User: The target is a type II toxin-antitoxin system RelE family toxin from an unclassified Campylobacter.

Target sequence: MQWRIDFHKEVYKEFEKIGKVDSLFIIDKLKEFEKSYSEEFEKELIKIKKIKKLKTKSNIYRLRLRTFRVLYAKNNGILRLLVVRVRHRKNAYQNLETLDNIVENFENKIEQE

Starting nanobody, numbered sequentially along the chain: QVQLAETGGGLVQPGGARTLSCAASESSIIVYNMGWYRQAPGKPRELVAEITARGVARYGDSLKGRFTISRDNAANTVNLQMNNLAPEDTALYYCNAKPILSAGDDEYWGQGTQVTVSS

Structure prediction before any mutation:
Amino acid sequence: MQWRIDFHKEVYKEFEKIGKVDSLFIIDKLKEFEKSYSEEFEKELIKIKKIKKLKTKSNIYRLRLRTFRVLYAKNNGILRLLVVRVRHRKNAYQNLETLDNIVENFENKIEQE
Amino acid sequence: QVQLAETGGGLVQPGGARTLSCAASESSIIVYNMGWYRQAPGKPRELVAEITARGVARYGDSLKGRFTISRDNAANTVNLQMNNLAPEDTALYYCNAKPILSAGDDEYWGQGTQVTVSS
Repeated sequence: MQWRIDFHKEVYKEFEKIGKVDSLFIIDKLKEFEKSYSEEFEKELIKIKKIKKLKTKSNIYRLRLRTFRVLYAKNNGILRLLVVRVRHRKNAYQNLETLDNIVENFENKIEQE
Repeated sequence: QVQLAETGGGLVQPGGARTLSCAASESSIIVYNMGWYRQAPGKPRELVAEITARGVARYGDSLKGRFTISRDNAANTVNLQMNNLAPEDTALYYCNAKPILSAGDDEYWGQGTQVTVSS
């Protein structure tokens, strides 16, 4: 079985702000992440500090890619990762609470649309 | 931090074969792209072979066909099979690990194992 990455609609706007060159870098690395993803893989990336579980109400994870931060949620039941934010490190953690509803709704999905 | 230890070096006759092994510890290689590099005296370090975390291999320009890289995630090892060795293959061979999803910042090296092909 294979995990898949989806992007929340706001993330496409974030890619536009980041610019073409950097967005292509991030997308390429997220394809690499998607192809290799398992929970064991995630645990090992946490050990080497490429990923951190954030202290938030919902279960948000942060992946480091150069100066960018990718925030994502996961749903084991449907094997999906949802990217909810992509920003430069200085702006990545603003207003995290606004993501809780998106993440909680995603975590509760039973089937992929 | 991942720690890398190479074994399998030594003296070999021309035309011979040898397998180098790189044992990783402190981290699982499943989050690393792995590689073998070599450095002969007076020359820059050069790529011999790389294998991605997903198992895709590539080789230095003149080495394809004689050398084969493989990884064993369960054993936490990476091997380099070297065939038809020649004196120009004499070098210190290094194992290398690069975290996946990297922009080329962090990488880790073993101490190297000497392969010497006698004339």

Model: All structures and binding outcomes here are computational estimates, and none has been measured.

User: The first trial is I100V in the nanobody's CDR3, where the isoleucine rests against the target's F41 and L45. What happens?

Model: It is predicted to boost binding greatly, and this design becomes the reference. V100 keeps F41 but leaves L45, and the binder's L101 no longer leans on the target's K29. Lost contacts don't explain a gain, though a shorter branched side chain may fit this hydrophobic spot with less crowding.

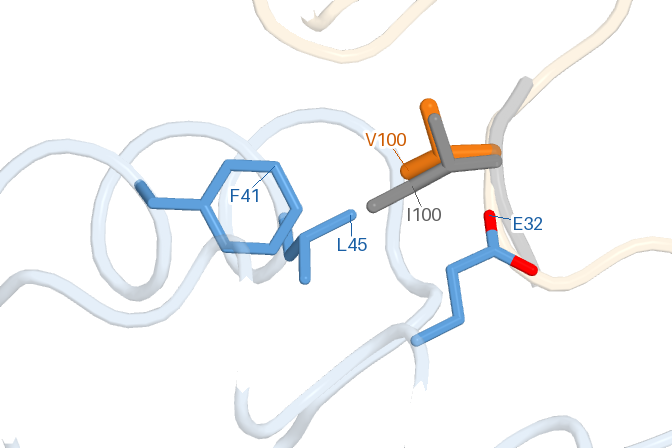
I100V is shown with target residues E32, F41 and L45, with the old side chain gray, the new one orange and the target blue. Dashes in these pictures mark polar contacts in a single prediction; the text counts only contacts that most of the models share.

User: What about I30L/V31H in CDR1? I30 lies against the target's E40 and E44, and V31 against F41, E44, L45 and I48.

Model: The pair scores far below the reference, and no reliable binding arrangement emerges. A larger, polar histidine may suit valine's mostly hydrophobic site poorly, but I30L could also contribute.

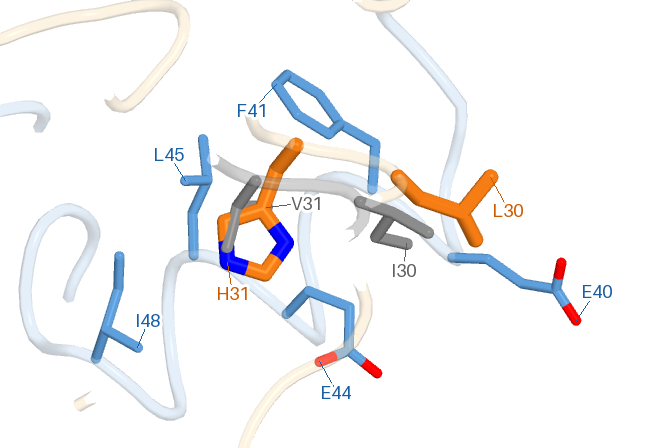
I30L/V31H is shown with target residues E40, F41, E44, L45 and I48.

User: Next is R54H/P99L. In CDR2, R54 lies along the target's K35 and hydrogen-bonds to its backbone, while P99 in CDR3 only grazes I48.

Model: This is predicted to stabilize the complex, and both substitutions enter the reference. H54 stays against K35 without the hydrogen bond, and L99 settles onto I48. The binder's V31 lets go of I48, while its N33 gains a hydrogen bond to the target's E32. Better hydrophobic cover of I48 could help, as could less positive charge beside a lysine.

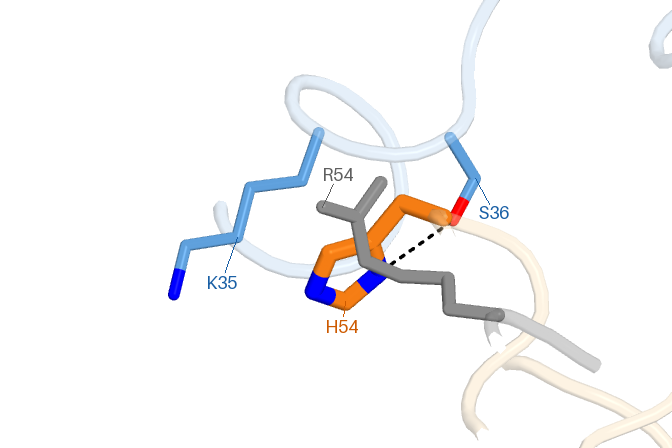
R54H is shown with target residues K35 and S36.

User: How does S27D/I30G fare in CDR1? S27 brushes the target's I48, and I30 now contacts E40, F41 and E44.

Model: It is predicted to diminish binding, so the reference stands. D27 still just brushes I48, and G30 retains only a faint touch on F41. Removing the isoleucine's packing is a plausible cause, although an aspartate near this acidic helix may also be unfavorable.

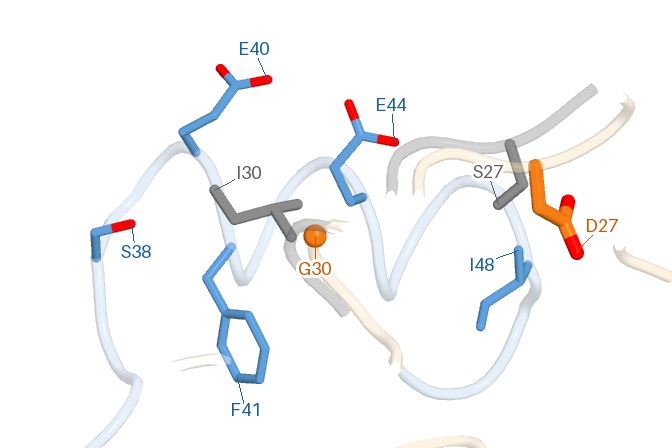
S27D/I30G is shown with target residues S38, E40, F41, E44 and I48.

User: And S28Y/N33K, also in CDR1? S28 sits against the target's E44, and N33 hydrogen-bonds to E32.

Model: That variant scores below the reference. Y28 stays against E44 and adds a hydrogen bond through its backbone, but K33 finds no lasting partner, despite being opposite in charge to E32. The cost could come from the lost asparagine bond or the bulk at position 28.

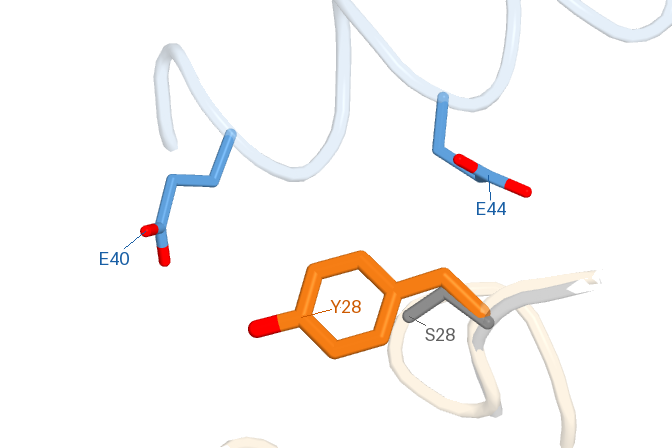
S28Y is shown with target residues E40 and E44.

User: Take V31W/H54Q. The binder's V31 contacts the target's F41, E44 and L45, and H54 rests on K35.

Model: A large drop in binding is predicted, with no dependable placement of the nanobody. Tryptophan may be too big for the valine's site on the helix, though the glutamine's share is unknown.

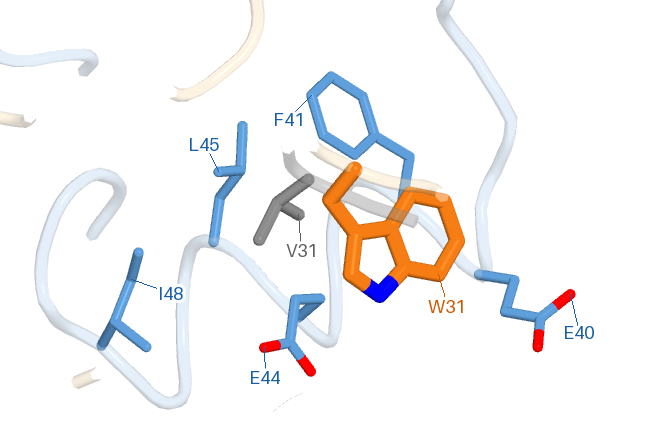
V31W is shown with target residues E40, F41, E44, L45 and I48.

User: What does I30T/A53L do? I30 covers the target's E40, F41 and E44, while A53 in CDR2 just reaches S36.

Model: It is predicted to destabilize the complex. L53 extends to F41, but T30 only skims E44. The binder's S28 also loses its packing against E44, and N33 its bond to E32. A smaller, more polar residue at 30 may loosen CDR1 by more than the new leucine contact repays.

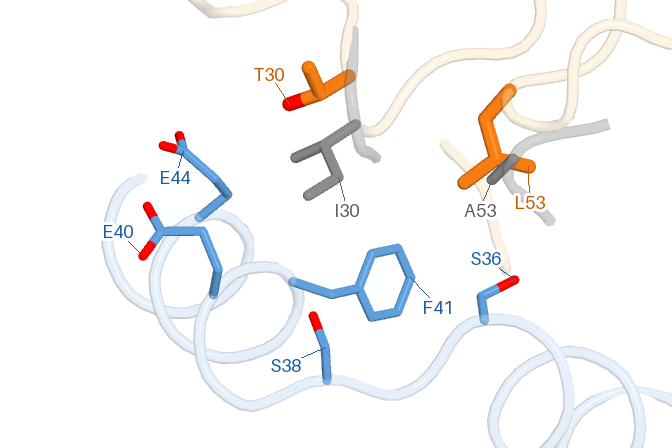
I30T/A53L is shown with target residues S36, S38, E40, F41 and E44.

User: Now L99I/L101M in CDR3. L99 rests on the target's I48. L101 nestles among K29, E32, F33 and L63, with backbone hydrogen bonds to E32 and K50.

Model: These score below the reference. I99 contacts I48 and K50, and M101 keeps all the leucine's partners. The binder's V31 even regains I48, and its D106 forms a salt bridge with the target's K50. The contacts don't account for the decline.

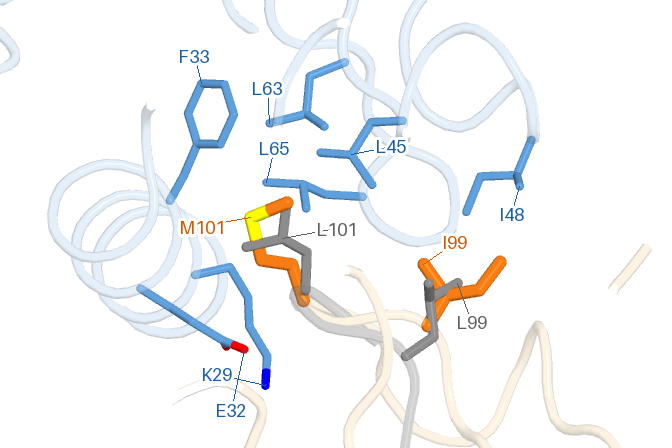
L99I/L101M is shown with target residues K29, E32, F33, L45, I48, L63 and L65.

User: What about L101I/S102G? L101 occupies that same pocket, and the backbone of its neighbor S102 hydrogen-bonds to the target's K29.

Model: Predicted binding is essentially unchanged, so the reference stays. I101 contacts F33, L45, K50 and L63 but lacks the leucine's backbone bonds. G102 keeps the K29 bond, which needs no side chain. Elsewhere, the binder's S27 and S28 gain hydrogen bonds to E44 and L99 reaches K50, while A103 leaves R66. Gains and losses may roughly cancel.

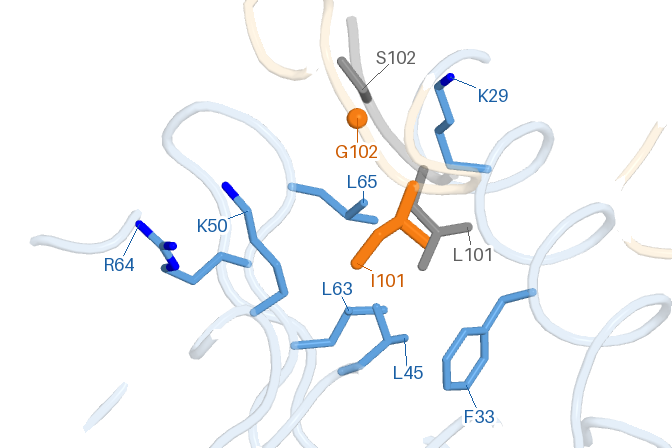
L101I/S102G is shown with target residues K29, F33, L45, K50, L63, R64 and L65.

User: Then comes A53T/L101Y. A53 lightly touches the target's S36, and L101 sits among K29, E32, F33 and L63.

Model: The complex is predicted to be strongly destabilized. T53 hydrogen-bonds to S36 and meets F41, and H54 also reaches S36. Y101 spreads to F41, L45 and L65 but loses E32. The binder also gives up the N33 bond to E32, the S102 bond to K29 and the A103 contact with R66. The ring may be displacing the rest of CDR3, though the threonine's effect isn't isolated.

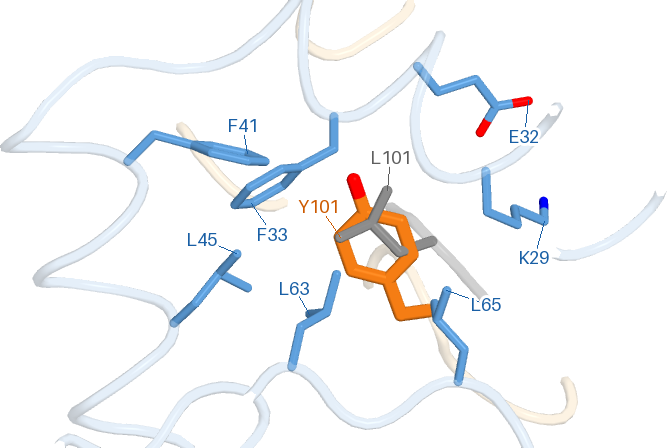
L101Y is shown with target residues K29, E32, F33, F41, L45, L63 and L65.

User: How about I30P/V31L? I30 lies on the target's E40, F41 and E44, and V31 on F41, E44 and L45.

Model: It scores far below the reference, and the predictions settle on no trustworthy complex. Proline restricts the backbone, while leucine is longer than valine and branches farther out. Either could upset the fit of CDR1 against this helix.

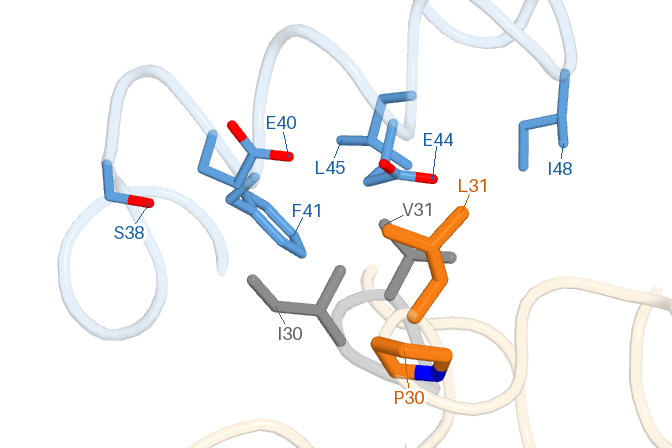
I30P/V31L is shown with target residues S38, E40, F41, E44, L45 and I48.

User: Consider N33T/A53N. The binder's N33 hydrogen-bonds to the target's E32, and A53 grazes S36.

Model: The variant scores about level with the reference and isn't kept. T33 has no stable contact, while N53 hydrogen-bonds to S36 and the binder's H54 also leans on that serine. One polar contact may offset the other, so the bond to E32 looks dispensable.

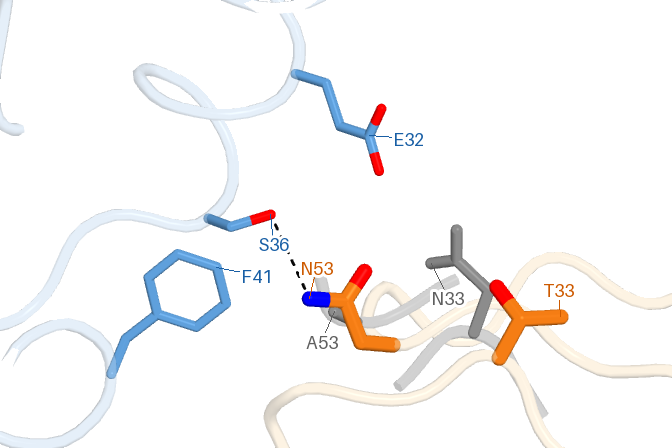
N33T/A53N is shown with target residues E32, S36 and F41.

User: What does V56R do? This CDR2 valine has no persistent contact with the target.

Model: It makes no appreciable difference to predicted binding, and the reference holds. R56 brings a positive charge near the target's K35, but a flexible side chain at the edge of the interface can probably turn toward solvent at little cost.

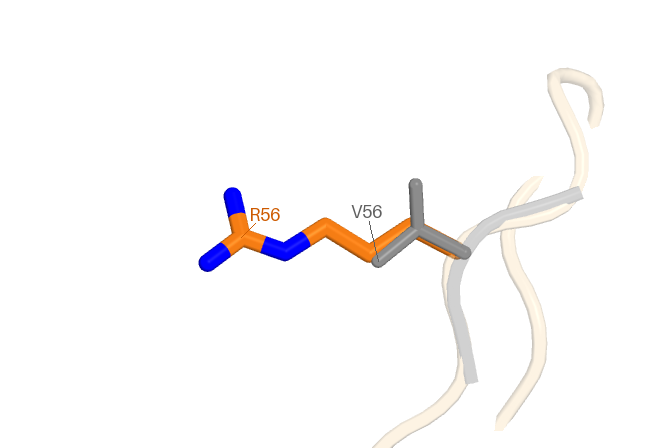
V56R is shown with no target residue near enough to be drawn.

User: And S28L alone, where the CDR1 serine sits against the target's E44?

Model: It is predicted to diminish binding sharply. L28 stays against E44 and adds a backbone hydrogen bond, as the tyrosine did, so the contacts alone don't explain the drop. Both larger residues appear in lower-scoring designs, suggesting that a small polar side chain better suits this spot beside a glutamate.

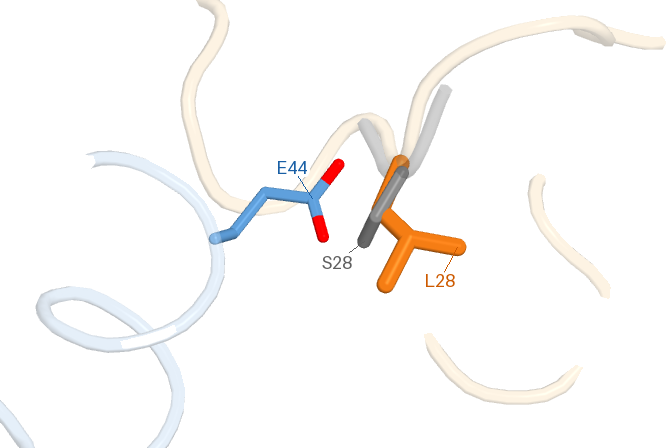
S28L is shown with target residue E44.

User: Next is V31S/L101E. V31 contacts the target's F41, E44 and L45, and L101 contacts K29, E32, F33 and L63.

Model: This falls far below the reference in score, with no convincing bound arrangement. Serine offers less hydrophobic surface, and glutamate would put a negative charge against F33 and L63, close to E32. Either change might be enough.

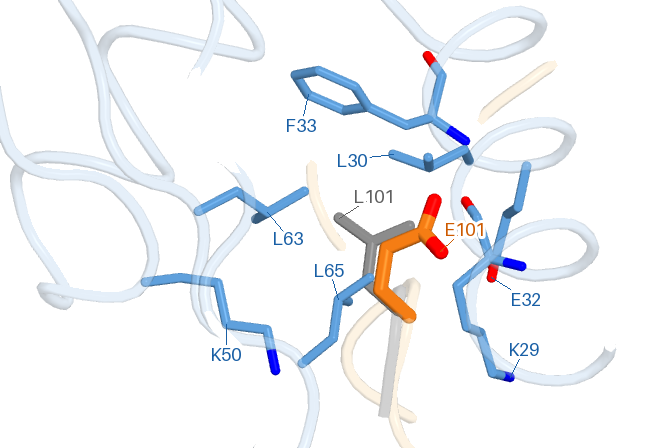
L101E, laid onto the earlier design's pose, is shown with target residues K29, L30, E32, F33, K50, L63 and L65.

User: What about A53I/D105E? A53 just reaches the target's S36, and D105 in CDR3 has no regular partner.

Model: Together they are predicted to boost binding, giving a new reference. I53 rests against F41, and E105 lightly touches K50 and R66. The binder's S27 and S28 gain hydrogen bonds to E44 and H54 reaches S36, while N33 loses its bond to E32. Extra hydrophobic cover on F41 may help, as may a longer acidic side chain near basic residues, but the credit can't be divided.

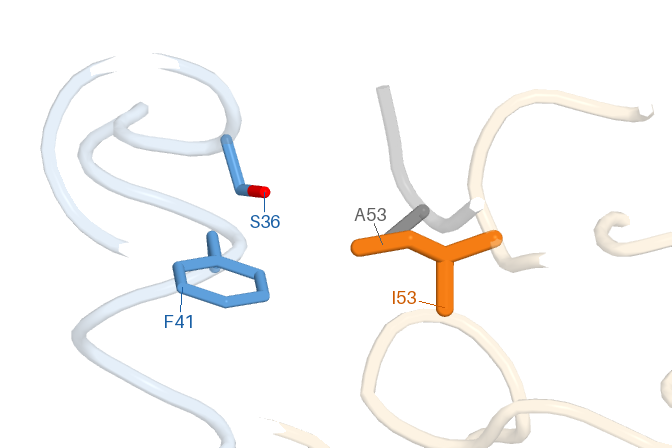
A53I is shown with target residues S36 and F41.

User: How does H54R/L101F fare? H54 lies against the target's K35 and S36 and hydrogen-bonds to S36. L101 contacts E32, F33 and L63, with backbone bonds to E32 and K50.

Model: It is predicted to destabilize the complex severely. R54 recovers its bond to the K35 backbone but abandons S36. F101 reaches K29, F41, K50 and L65, yet loses L63 and the backbone bond to E32. As with tyrosine, a ring may fit this pocket poorly, though restoring the arginine could also cost something.

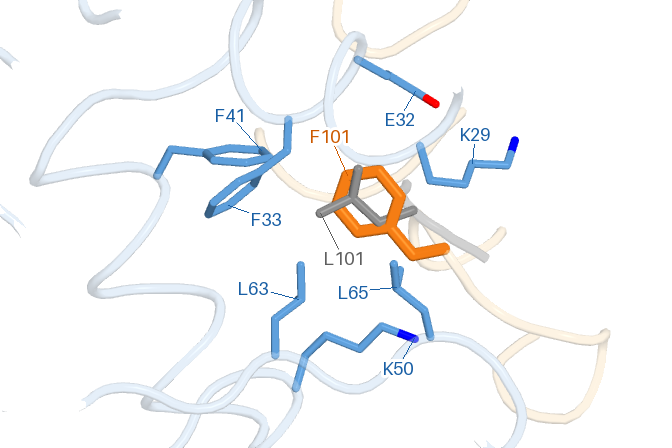
L101F is shown with target residues K29, E32, F33, F41, K50, L63 and L65.

User: And I53W/E105T? I53 sits on the target's F41, and E105 brushes K50 and R66.

Model: The pair scores far below the reference. W53 lies on K35 and S36 instead of F41, and T105 makes no steady contact. In CDR1, S27 and S28 lose their bonds to the target's E44, and V31 comes away from it too. The bulky ring may push the binder off that helix, and losing the charge at 105 may add to the effect.

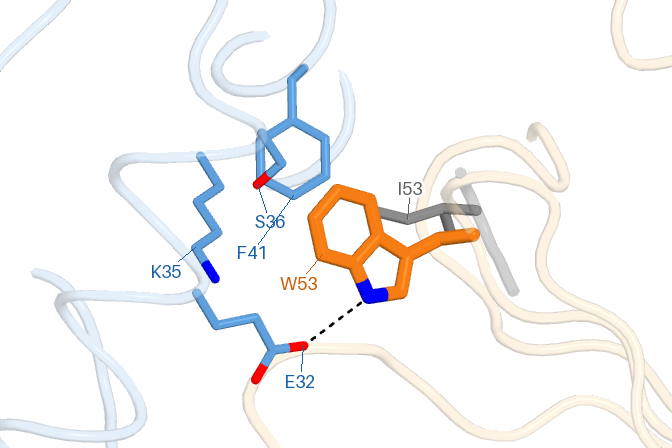
I53W is shown with target residues E32, K35, S36 and F41.

User: What happens with Y32W/L101M? Y32 in CDR1 skims the target's I48, and L101 contacts E32, F33 and L63.

Model: Predicted binding stays about the same, so neither is adopted. W32 makes fuller contact with I48. M101 keeps E32, F33 and both backbone bonds, trading L63 for K29 and F41. The binder's D106 gains a salt bridge to the target's R64, while S102 loses its bond to K29. Flexible methionine seems to be accommodated, though neither design containing it improves on its reference.

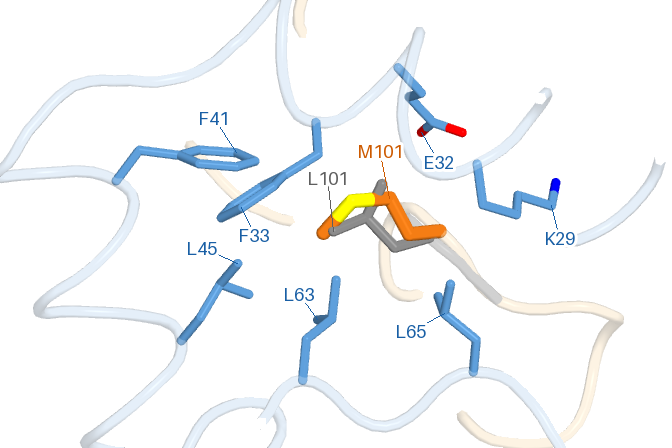
L101M is shown with target residues K29, E32, F33, F41, L45, L63 and L65.

User: Which design is best overall, and what does this target want from a binder?

Model: The best carries A53I/R54H/P99L/I100V/D105E. It scores far above the starting nanobody, and its interface is predicted with confidence.

Final sequence: QVQLAETGGGLVQPGGARTLSCAASESSIIVYNMGWYRQAPGKPRELVAEITIHGVARYGDSLKGRFTISRDNAANTVNLQMNNLAPEDTALYYCNAKLVLSAGEDEYWGQGTQVTVSS

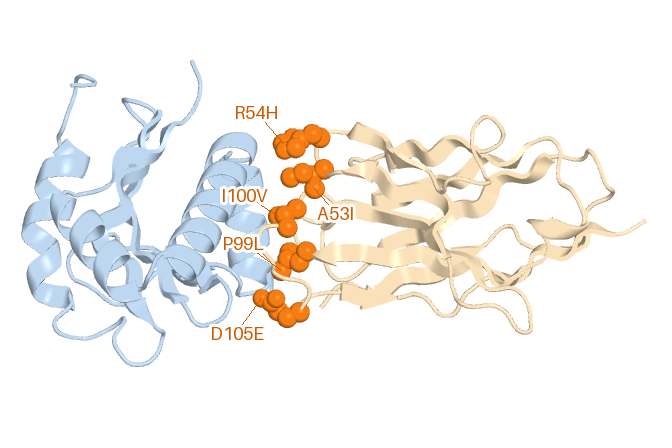
The whole final complex is shown with the target pale blue, the binder pale orange and the side chains that differ from the start as orange spheres.

The predictions favor modestly sized aliphatic side chains over the target's hydrophobic helix face. The binder's V31, I53 and V100 gather around F41, with V31 also covering L45 and L99 covering I48. Valine at 100 is the only gain traced to a single substitution. At 101, they favor leucine against the target's F33 and L63, with backbone bonds to E32 and K50. The binder's S102 backbone holds K29, and A103 rests on F25 and R66.

Around that core, they favor small polar serines at 27 and 28 beside the target's E44, isoleucine at 30 over E40 and E44, histidine at 54 by K35 and S36, and perhaps glutamate at 105 near K50 and R66.

They disfavor leucine at 28 most directly. Paired substitutions also argue against replacing I30 or V31, putting an aromatic ring or negative charge at 101, and using tryptophan at 53. Against this target, a close fit appears to matter more than added bulk or extra contacts.